# Reading a minibinder's interface through its mutations

The target is the DUF3244 domain-containing protein from Acanthoscelides obtectus.

Target sequence: MDLNKINEIAATGHTSKPKKNLYELPLNQYQTVFSLRIVQGRFGQVPLVELQNFIVFLPGRATEVIIENLENFTPGRYAIAYTGSEASSFEDNQVHHFKLKDLHE

Starting binder sequence: MSKKELKAKIRELKGQTDLLEDYAYIKFRPDGYYPEEDEEGEPMSPEMIIVAAISRMLRSELAKYRAQLAAVEAAEAQ

A model of the two together, with the target as the first chain:
């Protein structure tokens, strides 16, 4: 059990921040991630990131990779950017992309 | 089912799951994704209910094949 991650979630109280969609973030502009967790959504488990002023749900396809790496997450060490979209073969839909970077690099 | 066939099936199901979830992410946002622990959810439309059921079925099938692959890999490690 990772008590540091549990205590960080319990201490943040950031559940009151407004939601923003990934594709509403400024393109290619990194924003610091203050918390990262997996939550149960209507369509399965999804990642939830906390930014300075917003919470943002990430695409569900990222869930498993994030779970595998969540133990290594440190609040404030990483930043996320929306990096654009590409056409999906499904219903003329869009696939939205993001990138994480280590602010210590 | 062989290890190779299991990996192929898992890849196929993951692709289908990702396509459906990407569709739901766009089609039903901002009102389609509510965390169970943090926010009051809007009632689901009939389309949302159907998509959620399909997603659950795909994830269940994916979990089944992943469990089978894990068992095969564990047996090979013996």
């Amino acid at each position: 059990m990772d008590l540091n991650k549990i205590n960080e979630i319990a201490a943040t109280g950031h559940t009151s921040k407004p939601k923003k969609n990934l594709y509403e973030l400024p393109l290619n502009q990194y924003q610091t991630v203050f918390s990262l967790r997996i939550v149960q959504g209507r369509f399965g488990q999804v990642p939830l990131v906390e930014l300075q002023n917003f919470i943002v749900f990430l695409p569900g396809r990222a869930t498993e990779v994030i779970i595998e790496n969540l133990e290594n997450f440190t609040p404030g060490r990483y930043a996320i950017a929306y990096t654009g979209s590409e056409a999906s073969s499904f219903e003329d839909n869009q696939v939205h992309h993001f990138k994480l970077k280590d602010l210590h690099e | 089912m062989s290890k190779k066939e299991l990996k192929a099936k898992i890849r196929e199901l993951k692709g289908q799951t990702d396509l459906l979830e990407d569709y739901a992410y766009i089609k039903f946002r901002p009102d389609g994704y509510y965390p169970e622990e943090d926010e009051e959810g809007e009632p689901m439309s009939p389309e949302m209910i159907i998509v959620a059921a399909i997603s659950r079925m795909l994830r269940s099938e994916l979990a089944k094949y992943r469990a089978q692959l894990a068992a095969v890999e564990a047996a090979e490690a013996q």

Every structure and effect on binding here is a prediction model's best guess, and nothing has been measured.

## M48W

What happens when Met48, in the binder's second helix, becomes tryptophan? M48W is predicted to be deleterious. Neither version settles into a reliable position on the target, so no contacts can explain the difference. The starting binder remains the parent sequence, the best design so far and the basis for the next.

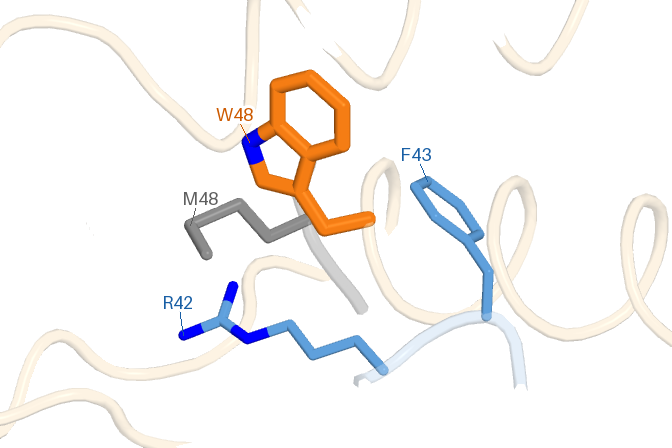
M48W beside target Arg42 and Phe43, with the old side chain gray, the new one orange and target residues blue. In every panel, a dashed line is a polar contact in that particular model; the discussion ignores those that don't recur across predictions.

## I26D

And if Ile26, in the binder's first helix, becomes a charged aspartate? I26D is predicted to be strongly beneficial, and this design becomes the parent sequence. The binder now has a defined placement, with Asp26 hydrogen bonding to target Asn93, His96 and the backbone of Gln94, and resting against the latter two. Isoleucine's side chain cannot accept hydrogen bonds, so the carboxylate probably supplies an anchor suited to this polar patch.

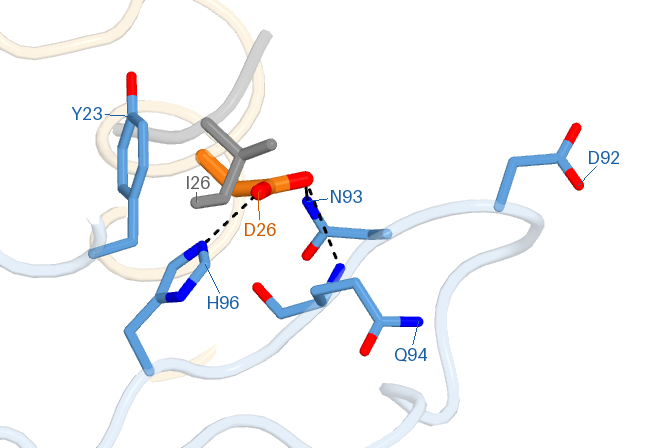
I26D with target Asn93, Gln94 and His96.

## E21N, Y25I and R66Y

How does the binder respond to E21N and Y25I in its first helix, plus R66Y in its second? The combination is predicted to be strongly deleterious, leaving no dependable placement. In the parent sequence, Glu21 hydrogen bonds to the backbone of target Arg61, Tyr25 lies against a largely hydrophobic patch, and Arg66 forms a salt bridge with target Glu64. Two charges and that aromatic ring disappear together, so no single mutation can take the blame.

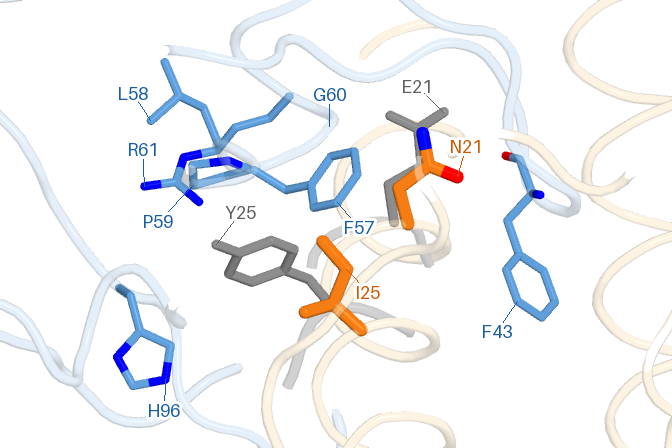
Y25I and E21N with target Phe57, Leu58, Pro59, Gly60 and Arg61.

## Y25L

What if only binder Tyr25 changes, this time to leucine? Y25L is predicted to be strongly deleterious. Tyrosine touches target Leu22, Phe57, Leu58, Pro59 and His96, and hydrogen bonds to the Phe57 backbone. Leucine keeps only Pro59, and other contacts fall away, including the bond from binder Asp26 to target Asn93. Hydrophobicity alone seems insufficient: the site apparently favors the reach, flat ring and hydroxyl of tyrosine.

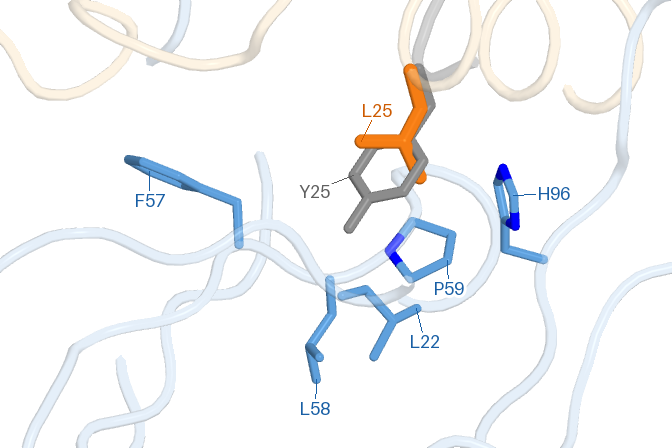
Y25L among target Leu22, Phe57, Leu58, Pro59 and His96.

## E37D

What comes of shortening Glu37, in the binder's loop, by one carbon? E37D is predicted to be neutral, so the parent sequence stays. Glutamate forms a salt bridge with target Arg37, whereas aspartate finds no lasting partner, and binder Tyr34 also leaves target Lys19. The bridge may be worth little, as is common when water competes for charged groups.

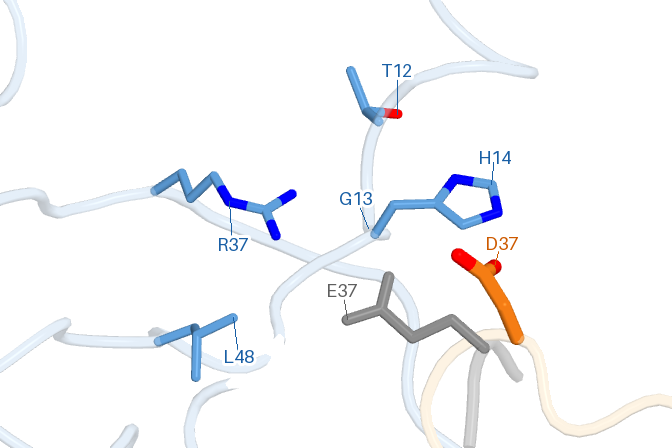
E37D near target His14, Arg37 and Leu48.

## L62H

Suppose Leu62, in the binder's second helix, becomes histidine: what changes? The predicted effect of L62H is neutral, and it is not kept. Either side chain only grazes target Glu64, which may explain the tolerance. Elsewhere, binder Arg66 gains a salt bridge with target Glu68, while binder Lys14 loses one with target Glu64 and binder Tyr33 leaves target Phe43.

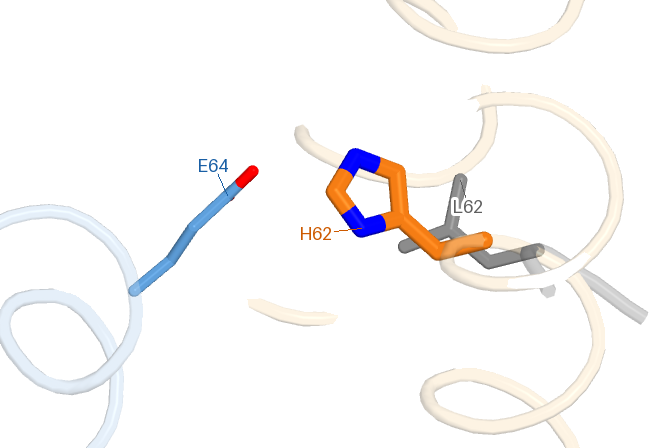
L62H beside target Glu64.

## Y34D

How does a small acid compare with the ring of Tyr34 in the binder's loop? Y34D is predicted to be neutral and is left behind. Tyrosine leans on target Lys19, while aspartate makes no persistent contact. A backbone hydrogen bond between binder Glu36 and target Gln40 also goes, and binder Lys14 meets target Glu64. Unlike binder Tyr25, this tyrosine appears dispensable.

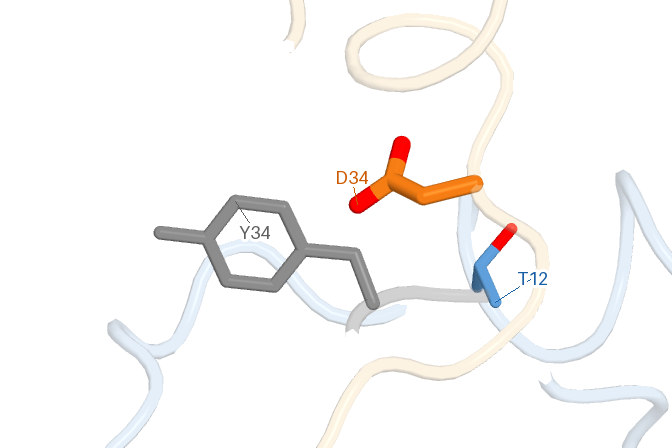
Y34D near target Thr12, with the earlier binder overlaid on the new pose.

## D22W

What follows when Asp22, in the binder's first helix, becomes tryptophan? D22W is predicted to be strongly deleterious, and the binder can no longer be placed with confidence. Aspartate sits against target Arg61 and Val95 and forms a salt bridge with the arginine. Tryptophan removes the complementary charge and adds considerable bulk, and either could be responsible.

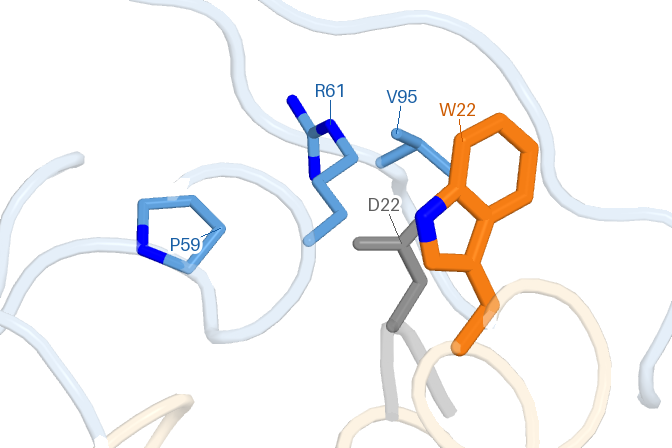
D22W with target Pro59, Arg61 and Val95.

## L19N

In the same binder helix, what does exchanging Leu19 for asparagine do? L19N is predicted to be beneficial and joins I26D in the parent sequence. Both side chains lie against target Phe90, so that contact does not explain the gain. Around it, binder Tyr23 shifts from target Phe90 to Glu91, and binder Tyr34 reaches target Phe43 and Val46. Binder Tyr33 leaves target Phe43, and binder Asp26 loses its hydrogen bond to target Asn93. The benefit may come from this broader reseating.

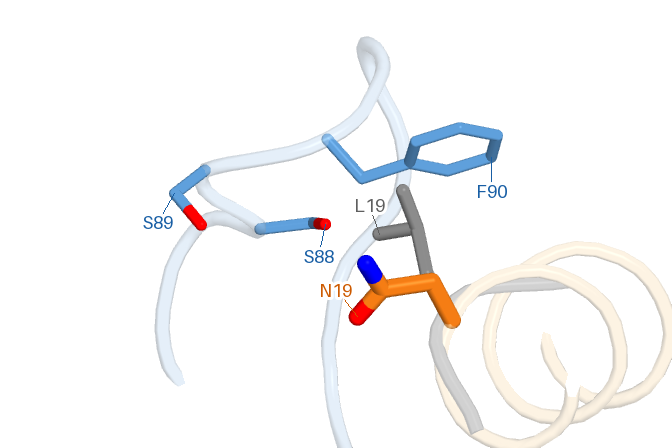
L19N beside target Ser88, Ser89 and Phe90.

## A24V, D26V and R29G

Where do A24V and D26V in the first helix, with R29G in the loop, leave the binder? This design is predicted to be deleterious. Binder position 24 still touches target Phe43, and position 29 remains marginal. Val26, however, merely brushes target Tyr23, Gln94 and His96, without aspartate's hydrogen bonds. That loss is the likeliest cause, despite new hydrogen bonds elsewhere, though the design does not isolate it.

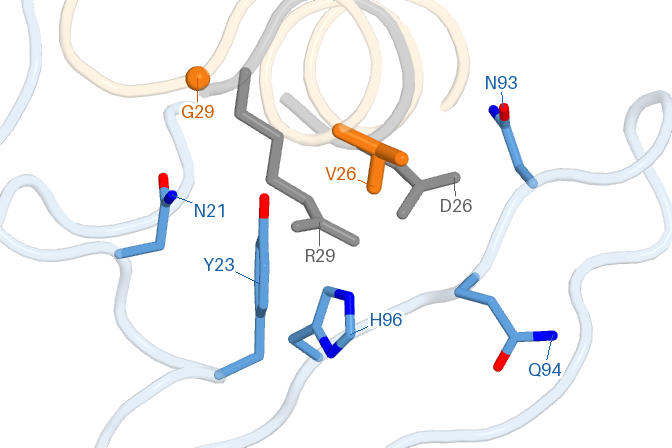
D26V and R29G with target Asn21, Tyr23, Asn93, Gln94 and His96.

## D22W, D26E and Y33K

What about D22W and D26E in the first helix alongside Y33K in the loop? Together they are predicted to be strongly deleterious, with no trustworthy placement. They alter the binder acids that engage target Arg61 and His96, plus a tyrosine that only skims target Arg42. Since D22W alone has a similar effect in the earlier parent sequence, we learn little about the other two mutations.

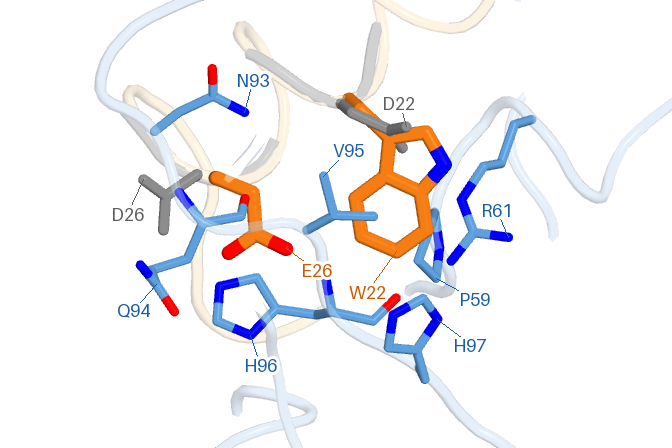
D26E and D22W overlaid on the parent's pose, with target Arg61, Gln94, Val95 and His96.

## R66M

How does methionine fare in place of Arg66 in the binder's second helix? R66M is predicted to be deleterious. Arginine pairs with target Glu64, while methionine, long but uncharged, holds no steady contact. Binder Tyr34 also slips off target Phe43 and Val46. The positive charge probably matters here, suggesting that salt bridges differ in value across one interface.

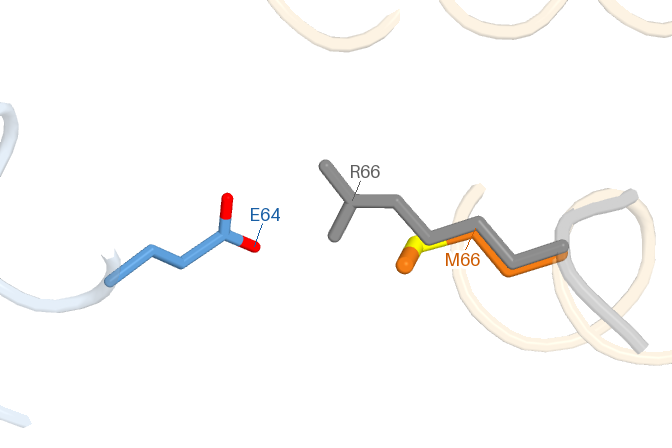
R66M beside target Glu64.

## N19Y

What does an aromatic ring do at binder position 19? N19Y is predicted to be deleterious. Asparagine rests against target Phe90, but tyrosine makes only glancing contact with it and with target Ser88. Binder Lys27 loses target Asn93, and binder Tyr34 loses target Phe43 and Val46. A neighboring phenylalanine does not guarantee ring stacking, and the larger side chain may fit this target loop poorly.

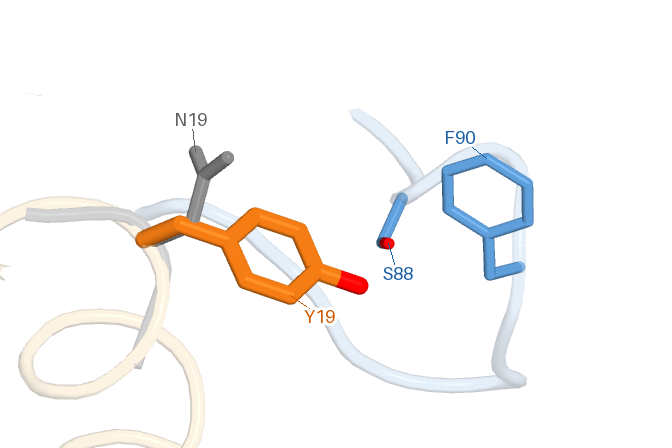
N19Y with target Ser88 and Phe90.

## E21D

What if Glu21, in the binder's first helix, keeps its charge but loses a carbon? E21D is predicted to be neutral, leaving the parent sequence unchanged. Glutamate lightly touches target Phe43, Gly60 and Arg61, whereas aspartate settles against Gly60. Binder Tyr34 meanwhile trades target Phe43 and Val46 for Lys19. Either acid seems acceptable here.

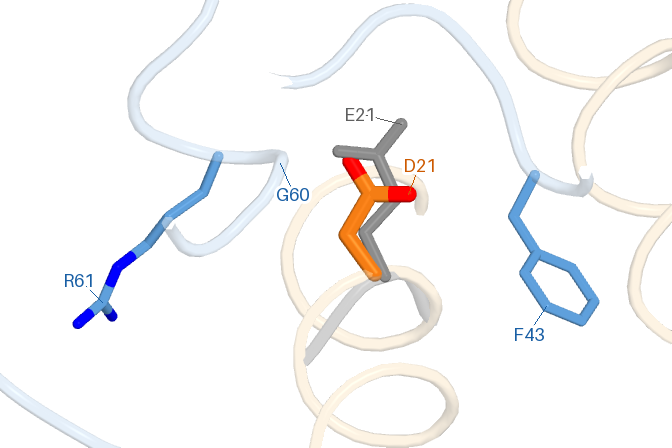
E21D with target Phe43, Gly60 and Arg61.

## N19W, M48L and V51F

How do N19W in the first helix and M48L and V51F in the second add up? Their joint effect is predicted to be strongly deleterious, and the contacts do not readily say why. Binder Trp19 keeps target Phe90 and adds a hydrogen bond to target Ser89. Binder Leu48 retains target Arg42 and Phe43, and binder Phe51 also stays on Phe43. The two larger rings might strain the fit, but the mutations cannot be separated.

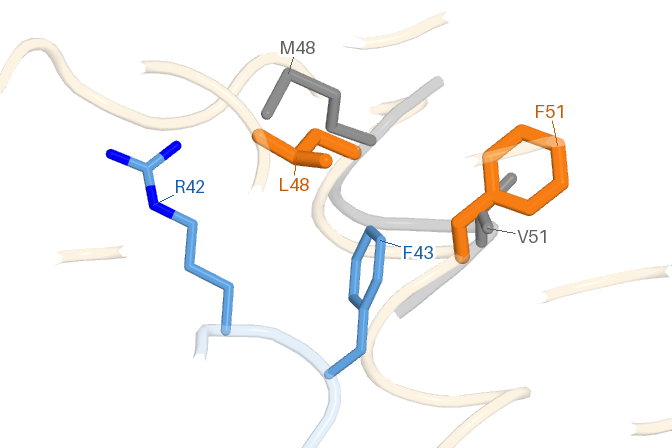
M48L and V51F beside target Arg42 and Phe43.

## D22R

What does arginine do in place of Asp22 in the binder's first helix? D22R is predicted to be strongly deleterious, and the binder no longer has a well-defined position on the target. In the parent sequence, aspartate touches target Val95 and forms a salt bridge with target Arg61. Arginine would put a long, positive side chain beside that same positive residue, so repulsion or crowding may be the cause. Taken with D22W, this suggests that the site prefers a short acid, though neither mutation separates charge from size.

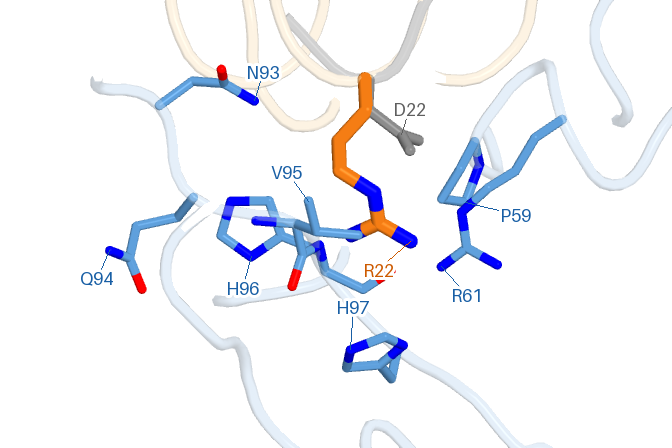
D22R overlaid on the parent's pose, with target Pro59, Arg61 and Val95.

## E21D, R29G and Y34G

What happens when E21D comes with two loop mutations, R29G and Y34G? The design is predicted to be beneficial and becomes the parent sequence. Binder Asp21 hydrogen bonds to the backbone of target Gly60. Binder Gly34 gives up tyrosine's contacts with target Phe43 and Val46 for a backbone-to-backbone hydrogen bond with target Arg42, while position 29 still only grazes target Asn21 and Tyr23. Binder Leu20 also reaches target Phe90, and binder Tyr25 engages target Asn21.

Glycine's flexibility may let the loop's backbone approach more closely. Because E21D alone is predicted to be neutral, at least one glycine probably contributes, but neither is tested alone.

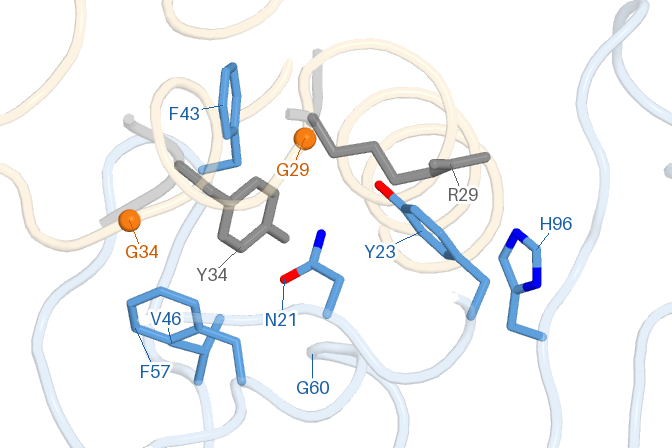
Y34G and R29G with target Asn21, Tyr23, Phe43 and Val46.

## What this target wants from a binder

The best design carries L19N, E21D, I26D, R29G and Y34G, a set predicted to be strongly beneficial relative to the start, with a confidently modelled interface.

Final binder sequence: MSKKELKAKIRELKGQTDNLDDYAYDKFGPDGYGPEEDEEGEPMSPEMIIVAAISRMLRSELAKYRAQLAAVEAAEAQ

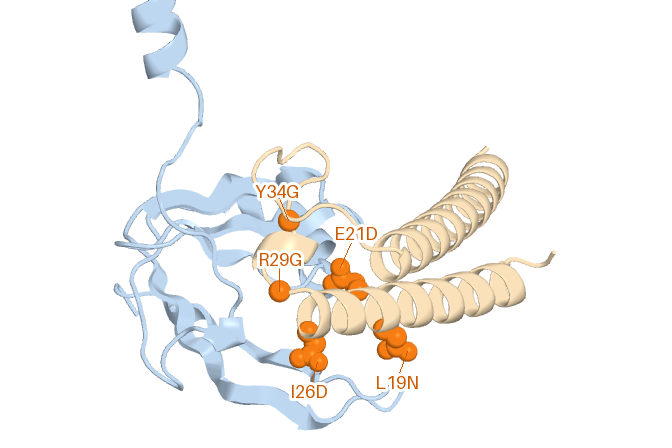
The final complex, with the target pale blue, the binder pale orange and side chains that differ from the start as orange spheres.

The predictions favor an interface centered on the binder's first helix. Position 26 suits an aspartate that hydrogen bonds to target Gln94 and His96. Position 25 suits a tyrosine spanning the patch around target Leu22, Phe57 and Pro59, and position 22 a short acid facing target Arg61. Asparagine is preferred at binder position 19, beside target Phe90, while either acid serves at 21.

In the second helix, the predictions favor Arg66 opposite target Glu64, and the best design surrounds target Phe43 with nonpolar side chains from both helices: Ala24, Phe28, Met48, Val51 and Ala52. The binder's loop appears more forgiving, with glycines at 29 and 34 favored in combination with Asp21.

The same predictions argue against bulky rings at binder positions 19 and 22, aliphatic side chains at 25 or 26, removing the positive charge at 66, and losing or reversing the negative charge at 22.